Q: A tryptophan just after a run of prolines marks this site on the target, a Peptococcaceae dinitrogenase iron-molybdenum cofactor protein.

The target reads: MIRVAFCSQNGQYVDAHFASCPHLFVYEIGVRGARPLEKISFSEAEQGEEDRVARRLQALRGCSFLYCRQIGGPAAARLVQSGIYPLKAEAETTIAAASNRLEKLLQTNPPPWLKKQMFRKPIPEQSDVKGGSAHG

The 90-residue minibinder, our first baseline, reads: MRVRVISEVSFNGVVHREIDEVEDELEKLKQGSRNFIEFVVEPQSKADGTHEVKYYWDDENQQFVFVVTFKFYSGDVQTVSVAVKRLPDN

Predicted structure:
């Protein structure tokens, strides 16, 4: 399963600009289908574009893709730096159609880095060993 | 078969790189790259640009290389590359 975030105004179309999207709709997509995982809303007061981008980037941790109608170059570069692949949608692209396209990719043997993300585990604290009985 | 996979995604020179060792087959990895083009790259080009794809065998490094370069209508450039090298068994 991979996580994909969609920039959307109403949860039906991929129709919002990343830096100003009112919602991120996060789906979990796998070989057996896609299911909604989370809706993240950005309706609180925000302090300019850098704050809006930072808040949306924070919300995308663990996502493999971000699907949007538009995204600015600096924000896209920050997504790539964080290992998130930015995708721009054509006009009138539904979340359902975009999700189905990614589902077919996963069913037909995805590229290596995406296959790795399908089986990604939570980041373990192996270098920060607490010890079984240690109390510190 | 064990393979070393070097994956890179870049956007205007900002790079994310991962190096992995996995068990997989080279032909399946090639097929995965073709599927990525069909389901991700081609729709992205319809939305906002053009792309160029390269596949080749790198004799010097004994690895298969796949590269996609997107040029967005804005002039931004995004590149995806995957280099796959067969590893010997220990």
């Amino acid at each position: 399963m991979i996580r994909v975030a969609f920039c959307s105004q109403n949860g039906q179309y991929v129709d919002a600009h990343f830096a100003s999207c009112p919602h991120l709709f996060v789906y979990e997509i796998g070989v057996r289908g896609a299911r909604p995982l989370e809706k993240i809303s950005f309706s609180e007061a925000e302090q300019g574009e850098e704050d809006r981008v930072a808040r949306r980037l924070q919300a995308l941790r663990g996502c493999s893709f971000l699907y949007c109608r538009q995204i600015g170059g600096p924000a896209a570069a920050r997504l790539v730096q964080s290992g998130i692949y930015p995708l721009k949608a054509e006009a009138e692209t539904t979340i359902a159609a975009a999700s189905n396209r990614l589902e077919k990719l996963l069913q037909t043997n995805p590229p290596p880095w995406l296959k790795k993300q399908m089986f990604r585990k939570p980041i373990p604290e192996q270098s920060d060993v607490k010890g079984g009985s240690a109390h510190g | 078969m064990r393979v070393r996979v070097i994956s890179e995604v870049s956007f205007n020179g900002v790079v994310h790189r991962e190096i992995d060792e996995v068990e997989d087959e080279l032909e399946k990895l090639k097929q995965g790259s073709r599927n990525f083009i069909e389901f991700v790259v081609e729709p992205q080009s319809k939305a906002d640009g053009t792309h160029e794809v390269k596949y080749y065998w790198d004799d010097e490094n004994q690895q298969f290389v796949f590269v996609v370069t997107f040029k967005f209508y804005s002039g931004d450039v995004q590149t995806v590359s995957v280099a796959v090298k067969r590893l010997p068994d220990n």

How should I interpret its mutants?

A: Every structure and every change in binding is computed, not measured.

Q: Does p.Phe39Gln/p.Asp76Arg in the binder damage the interface?

A: Yes, predicted binding suffers. The binder's helical Phe39 rests against target Arg101, Lys104 and Leu105, which glutamine only grazes. Position 76 stays marginal, so lost hydrophobic packing is the likelier cause.

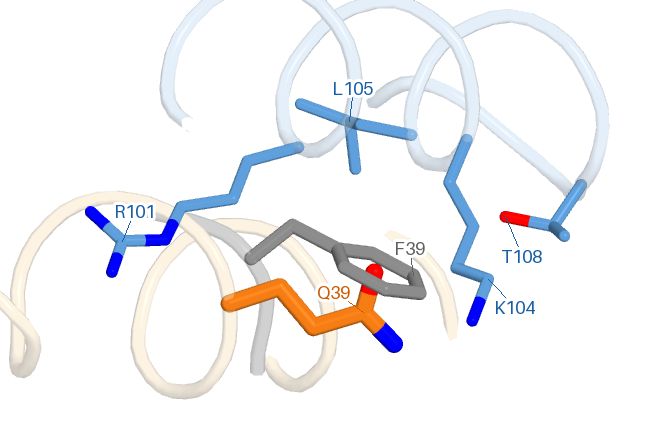
Binder p.Phe39Gln, old side chain gray and new orange, with target Arg101, Lys104 and Leu105 in blue. Throughout, dashed lines are the polar contacts of just the one model drawn; the text counts only contacts that most of the models share.

Q: True or false: p.Phe11Asn/p.Val82Ile changes binding very little.

A: False; modelled binding deteriorates sharply. Binder Phe11 covers target Gly73, Ala76, Ala77 and Val80; asparagine loses Gly73 and probably suits this nonpolar patch poorly. Position 82 also trades target Pro112 and Trp113 for Pro111.

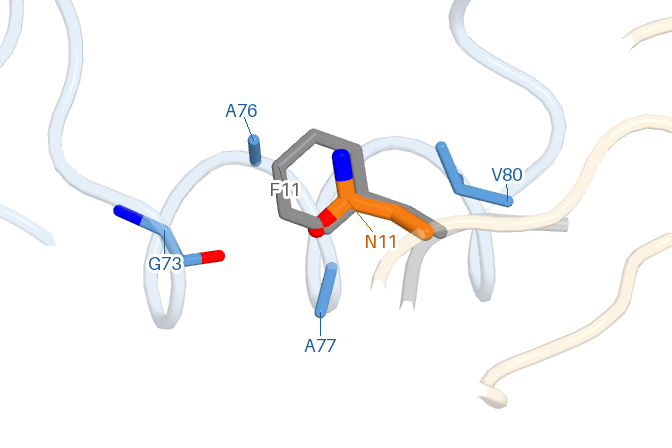
Binder p.Phe11Asn beside target Gly73, Ala76, Ala77 and Val80.

Q: Does p.Val9Ile/p.Val40Ala/p.Gln44Leu improve or worsen binding?

A: It improves predicted binding and becomes the baseline. Binder Ile9 keeps target Val80 and Tyr85, Ala40 withdraws from that tyrosine, and Leu44 gives up a hydrogen bond to target Lys88. Those contacts hardly explain the gain, though the binder's second strand adds packing against target Pro112 and Trp113.

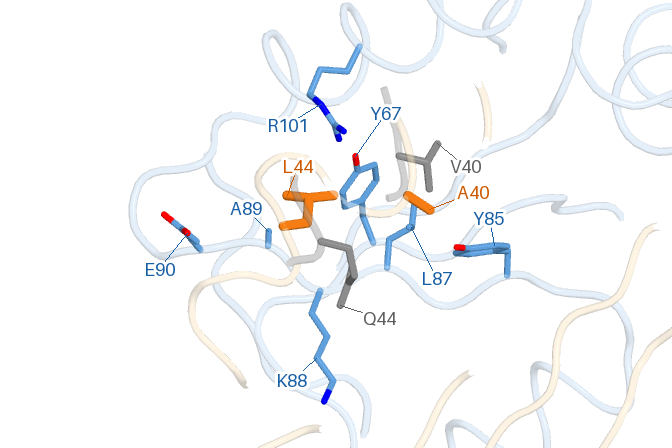
Binder p.Val40Ala/p.Gln44Leu near target Tyr85, Leu87 and Lys88.

Q: Does the p.Leu44Gln/p.Gln78Met mutant hold on as well as that baseline?

A: No, it is predicted to hold less well. Binder Gln44 swaps packing against target Lys88 for a bond to the Pro86 backbone, and Met78 settles against target Tyr85 and Pro86. Second-strand packing losses may outweigh these additions.

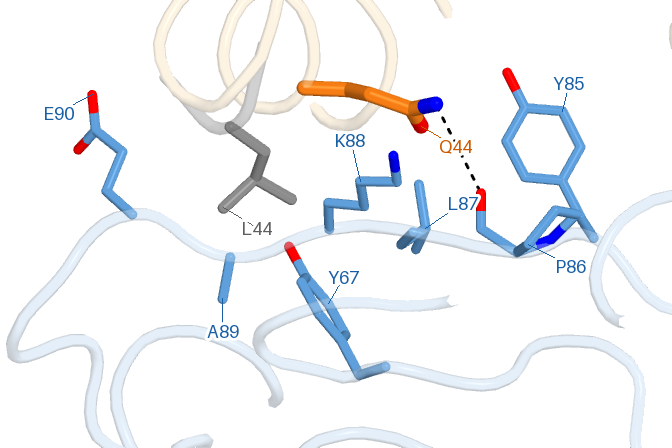
Binder p.Leu44Gln near target Pro86, Leu87 and Lys88.

Q: Should p.Val22Leu/p.Phe39Met be considered a gain-of-binding mutant?

A: No, computed binding falls steeply. Binder Leu22 scarcely reaches target Pro112, where valine packs, and Met39 loses target Phe65 and a backbone bond to Arg101. Both remain hydrophobic, suggesting that shape matters.

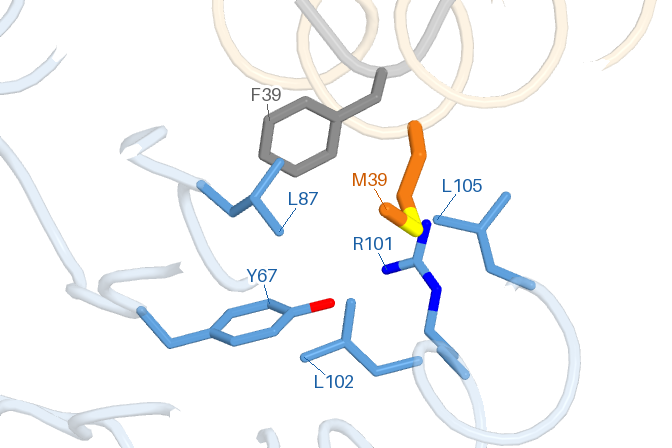
Binder p.Phe39Met, the old binder overlaid on the new pose, with target Leu87, Arg101 and Leu105.

Q: Would p.Lys28Glu/p.Pro43Ser harm the interface?

A: No, it is expected to benefit binding, and becomes the baseline. Binder position 28 keeps its backbone bond to target Asn109, while position 43 moves from target Arg101 to Leu87. Binder Ser45 and Gln78 gain hydrogen bonds to the target backbone, and Asp48 a salt bridge to target Arg69. Removing proline may let the adjoining loop settle.

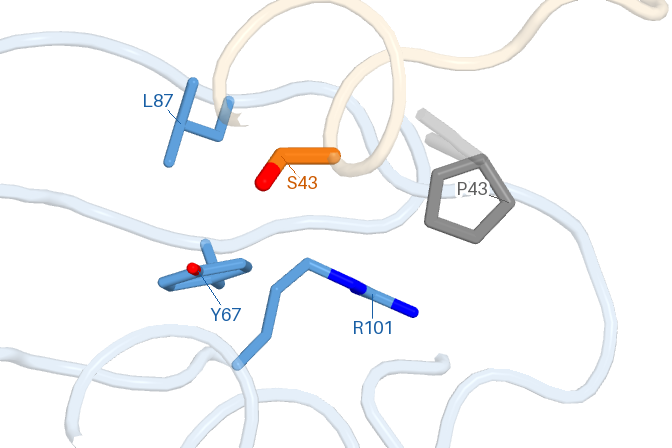
Binder p.Pro43Ser, the old binder overlaid on the new pose, with target Tyr67, Leu87 and Arg101.

Q: True or false: p.Phe11Met/p.Phe39Ile makes little difference.

A: False; predicted binding weakens. Binder Met11 loses target Gly73. Binder Phe39 touches target Phe65, Leu87, Arg101, Leu102 and Leu105, but isoleucine retains only Leu105. Either missing ring could be responsible.

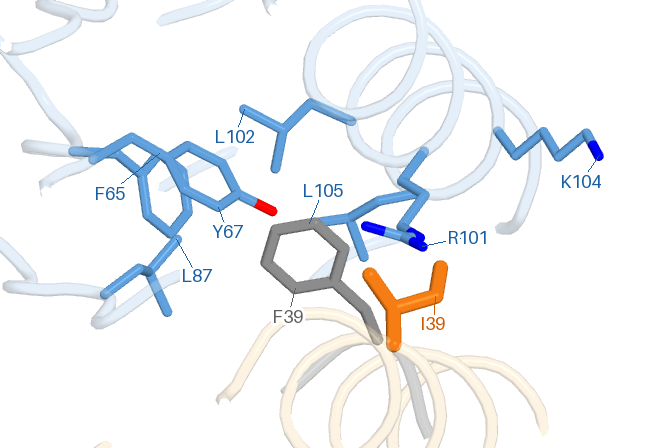
Binder p.Phe39Ile among target Phe65, Leu87, Arg101, Leu102 and Leu105.

Q: Is binding better or worse with p.Val14Leu/p.Phe36Val/p.Glu42Gln?

A: Worse, in the prediction. Shrinking binder Phe36 forfeits target Phe65, Tyr85 and Trp113, and neutralizing binder Glu42 removes its salt bridge to target Arg101. Both plausibly cost something, while binder Leu14 keeps valine's partners.

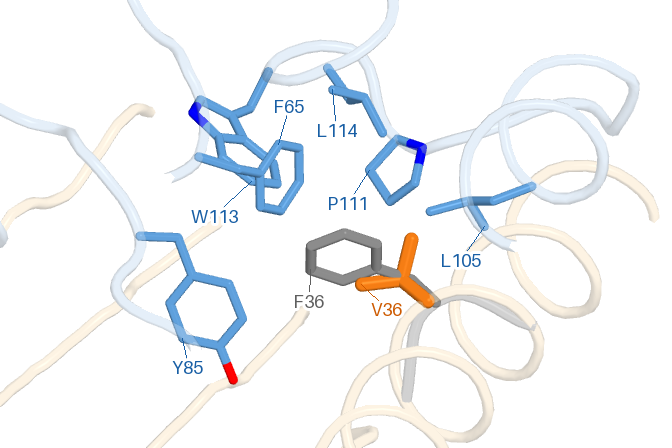
Binder p.Phe36Val among target Phe65, Tyr85 and Trp113.

Q: Does p.Val5Ile/p.Ser45Glu still grip the target as well?

A: No, its modelled grip is far weaker. Binder Ile5 stays on target Pro112. Binder Glu45 gains a salt bridge to target Arg69 but loses the backbone pairing with Lys88, which may matter more for aligning the loop.

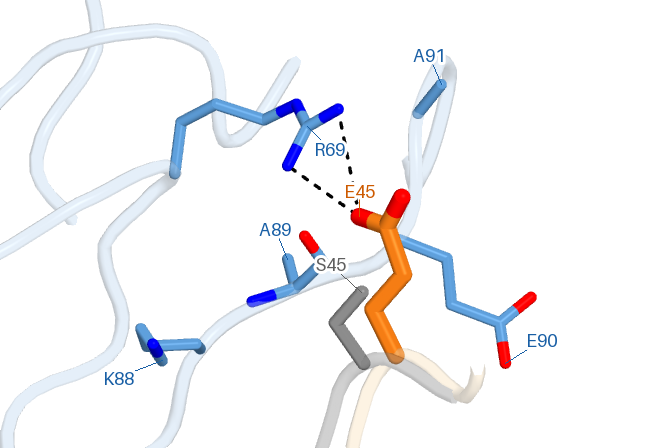
Binder p.Ser45Glu near target Arg69, Lys88 and Glu90.

Q: Does p.Ser7Val/p.Val22Thr/p.Asp48Trp count as a gain?

A: No, it brings a large predicted loss. Binder Trp48 lies against target Arg69, Gln70 and Lys88 but cannot form aspartate's salt bridge. The more polar binder Thr22 slips from target Pro112, while binder Val7 stays on target Trp113. The blame may be shared.

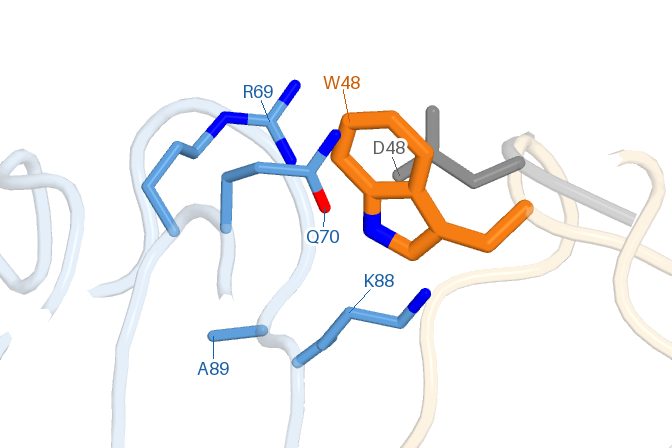
Binder p.Asp48Trp beside target Arg69, Gln70 and Lys88.

Q: Is p.Val15Thr/p.His16Met/p.Asp76Gln damaging?

A: Yes, binding is expected to suffer. Binder positions 15 and 16 keep similar contacts, and Gln76 adds hydrogen bonds to target Ile71 and Lys88. However, binder Ile9 and Phe11 both lose target Val80, possibly the greater cost.

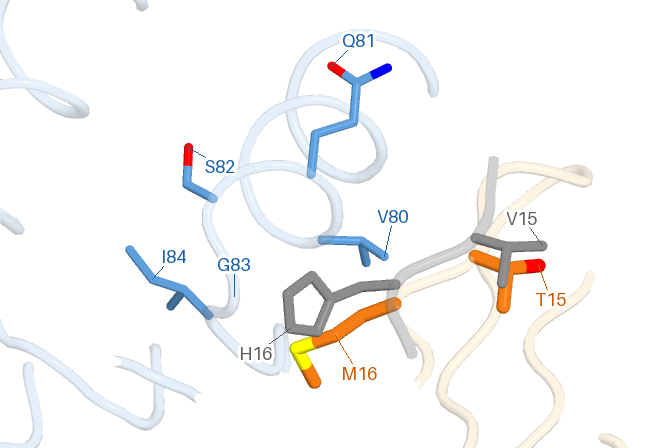
Binder p.Val15Thr/p.His16Met near target Val80 and Gly83.

Q: True or false: p.Ser43Asn/p.Leu44Gln leaves binding much the same.

A: True, as modelled, so the baseline stays. Binder Asn43 adds a hydrogen bond to target Tyr67, and Gln44 exchanges leucine's packing for a bond to the target's Lys88 backbone. Gains and losses perhaps cancel.

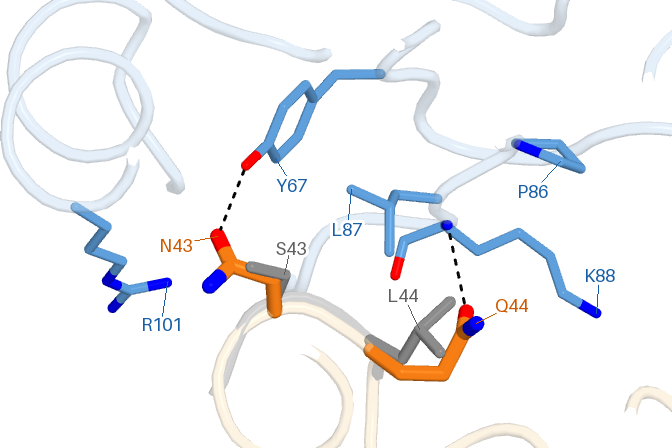
Binder p.Ser43Asn/p.Leu44Gln near target Tyr67, Leu87 and Lys88.

Q: Does p.Leu44Gln/p.Ala47Lys help or hurt?

A: Neither; it is predicted to be neutral and is not kept. Binder Gln44 makes the same exchange. Binder Lys47 reaches beyond alanine to pair with target Glu92, but binder Lys46 loses its salt bridge to target Glu90.

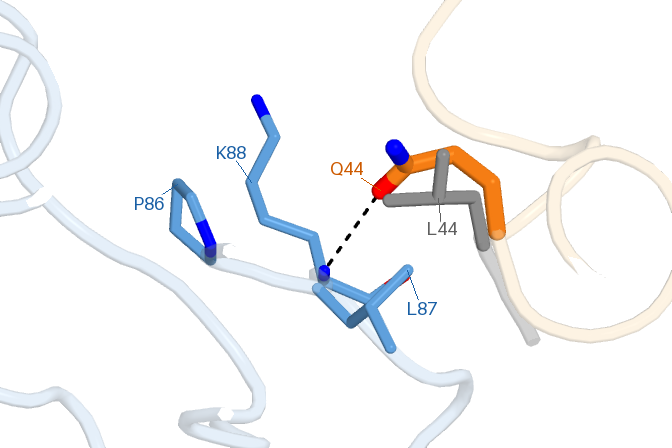
Binder p.Leu44Gln beside target Pro86, Leu87 and Lys88.

Q: Does p.Val5Gln/p.Glu28Asp/p.Gln78Asp hold on as firmly as the baseline?

A: No, computed binding is much weaker. Binder Gln5 puts a polar group against target Pro111 and Pro112, and the shorter Asp78 loses the bond to the target's Pro86 backbone. Either could hurt; binder position 28 keeps its backbone bond.

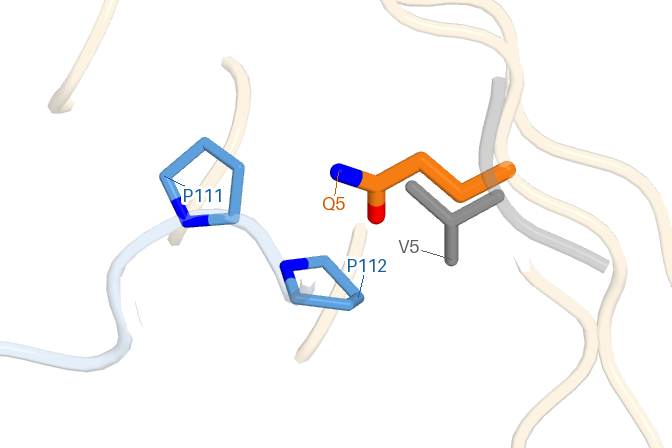
Binder p.Val5Gln against target Pro111 and Pro112.

Q: Is p.Ala40Met/p.Leu44Gln a gain-of-binding mutant?

A: Yes, it gains predicted binding and becomes the baseline. Binder Ala40 has no lasting contact, whereas methionine reaches target Tyr85 and Leu87. Binder Gln44 bonds to the target's Lys88 backbone while still touching Leu87. Since that glutamine brings no gain in earlier combinations, methionine filling a hydrophobic gap seems important, though the two may cooperate.

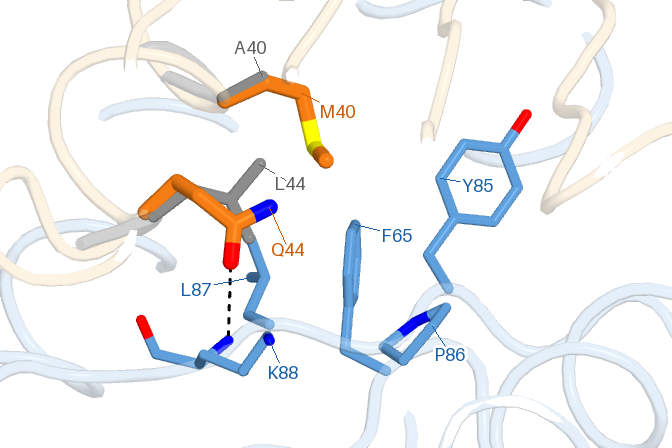
Binder p.Ala40Met/p.Leu44Gln beside target Tyr85, Leu87 and Lys88.

Q: Does p.Ile9Tyr/p.His16Tyr impair the interface?

A: Yes, modelled binding declines. The binder's new tyrosines touch the same target residues as before, Val80, Gly83 and Tyr85 between them. The contacts don't explain the decline; crowding is one possibility.

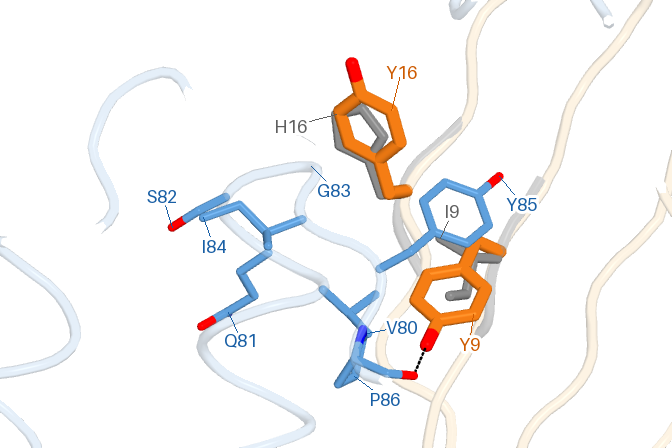
Binder p.Ile9Tyr/p.His16Tyr around target Val80, Gly83 and Tyr85.

Q: True or false: p.Phe11Leu/p.Asp20Asn/p.Glu28Thr hardly alters binding.

A: True, by prediction, and the baseline stands. Binder Leu11 covers the same patch as phenylalanine, suggesting a ring is optional there. Binder Asn20 loses the salt bridge to target Lys116, and Thr28 the bond to target Asn109, without evident net cost.

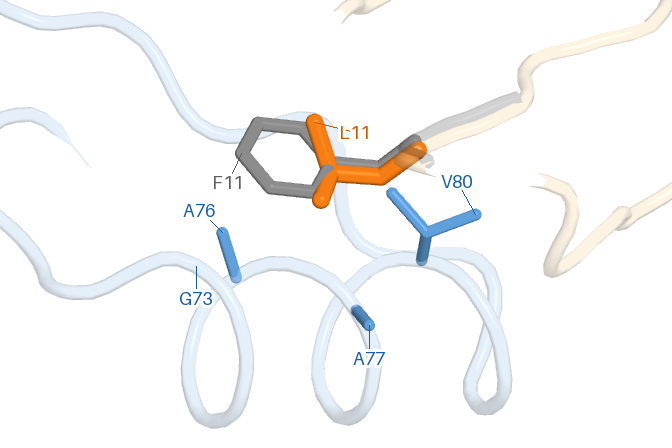
Binder p.Phe11Leu against target Gly73, Ala76, Ala77 and Val80.

Q: Does p.Asn35Met/p.Val80Trp strengthen or weaken binding?

A: It weakens predicted binding. Binder positions 35 and 80 still meet target Thr108 and Tyr85, respectively. However, binder Phe36 loses target Phe65 and binder Phe39 loses target Leu87, so the added bulk may disturb the helix's fit.

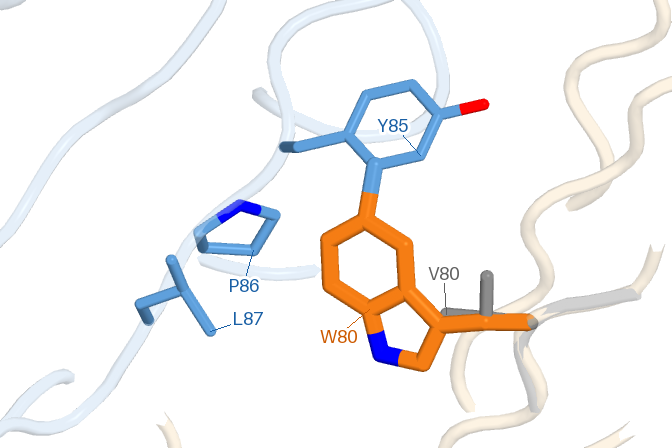
Binder p.Val80Trp near target Tyr85, Pro86 and Leu87.

Q: Which design comes out best overall?

A: The one carrying p.Val9Ile/p.Lys28Glu/p.Val40Met/p.Pro43Ser relative to the start, with position 44 back at glutamine. Its predicted binding is far better than the starting design's, and its interface is modelled with confidence.

Its sequence is: MRVRVISEISFNGVVHREIDEVEDELEELKQGSRNFIEFMVESQSKADGTHEVKYYWDDENQQFVFVVTFKFYSGDVQTVSVAVKRLPDN

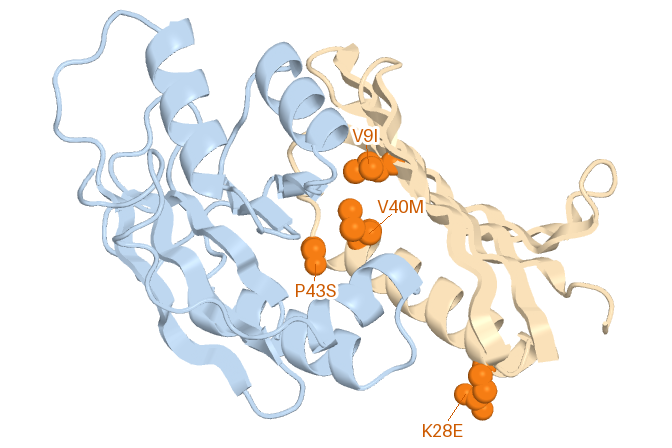
The final complex, with the target pale blue, the binder pale orange and side chains that differ from the start as orange spheres.

Q: What does this target want from a binder?

A: The substitutions come in groups, so individual roles are inferred. The predictions favor a hydrophobic center on the binder's helix: Phe36 against target Phe65, Tyr85 and Trp113, Phe39 against target Leu87, Leu102 and Leu105, and a long nonpolar side chain like methionine at 40.

On the binder's sheet, they favor valines at 5 and 22 against target Pro112, an aliphatic residue at 9, and phenylalanine or leucine at 11. Around the loop, they favor Ser43, hydrogen bonds from Gln44, Ser45 and the sheet's Gln78 to the target backbone, and Asp48 paired with target Arg69.

They argue against replacing either helical phenylalanine, putting polar groups on the hydrophobic patches, adding bulky aromatics at binder positions 9, 16 or 80, and trading the loop's backbone pairing for a salt bridge.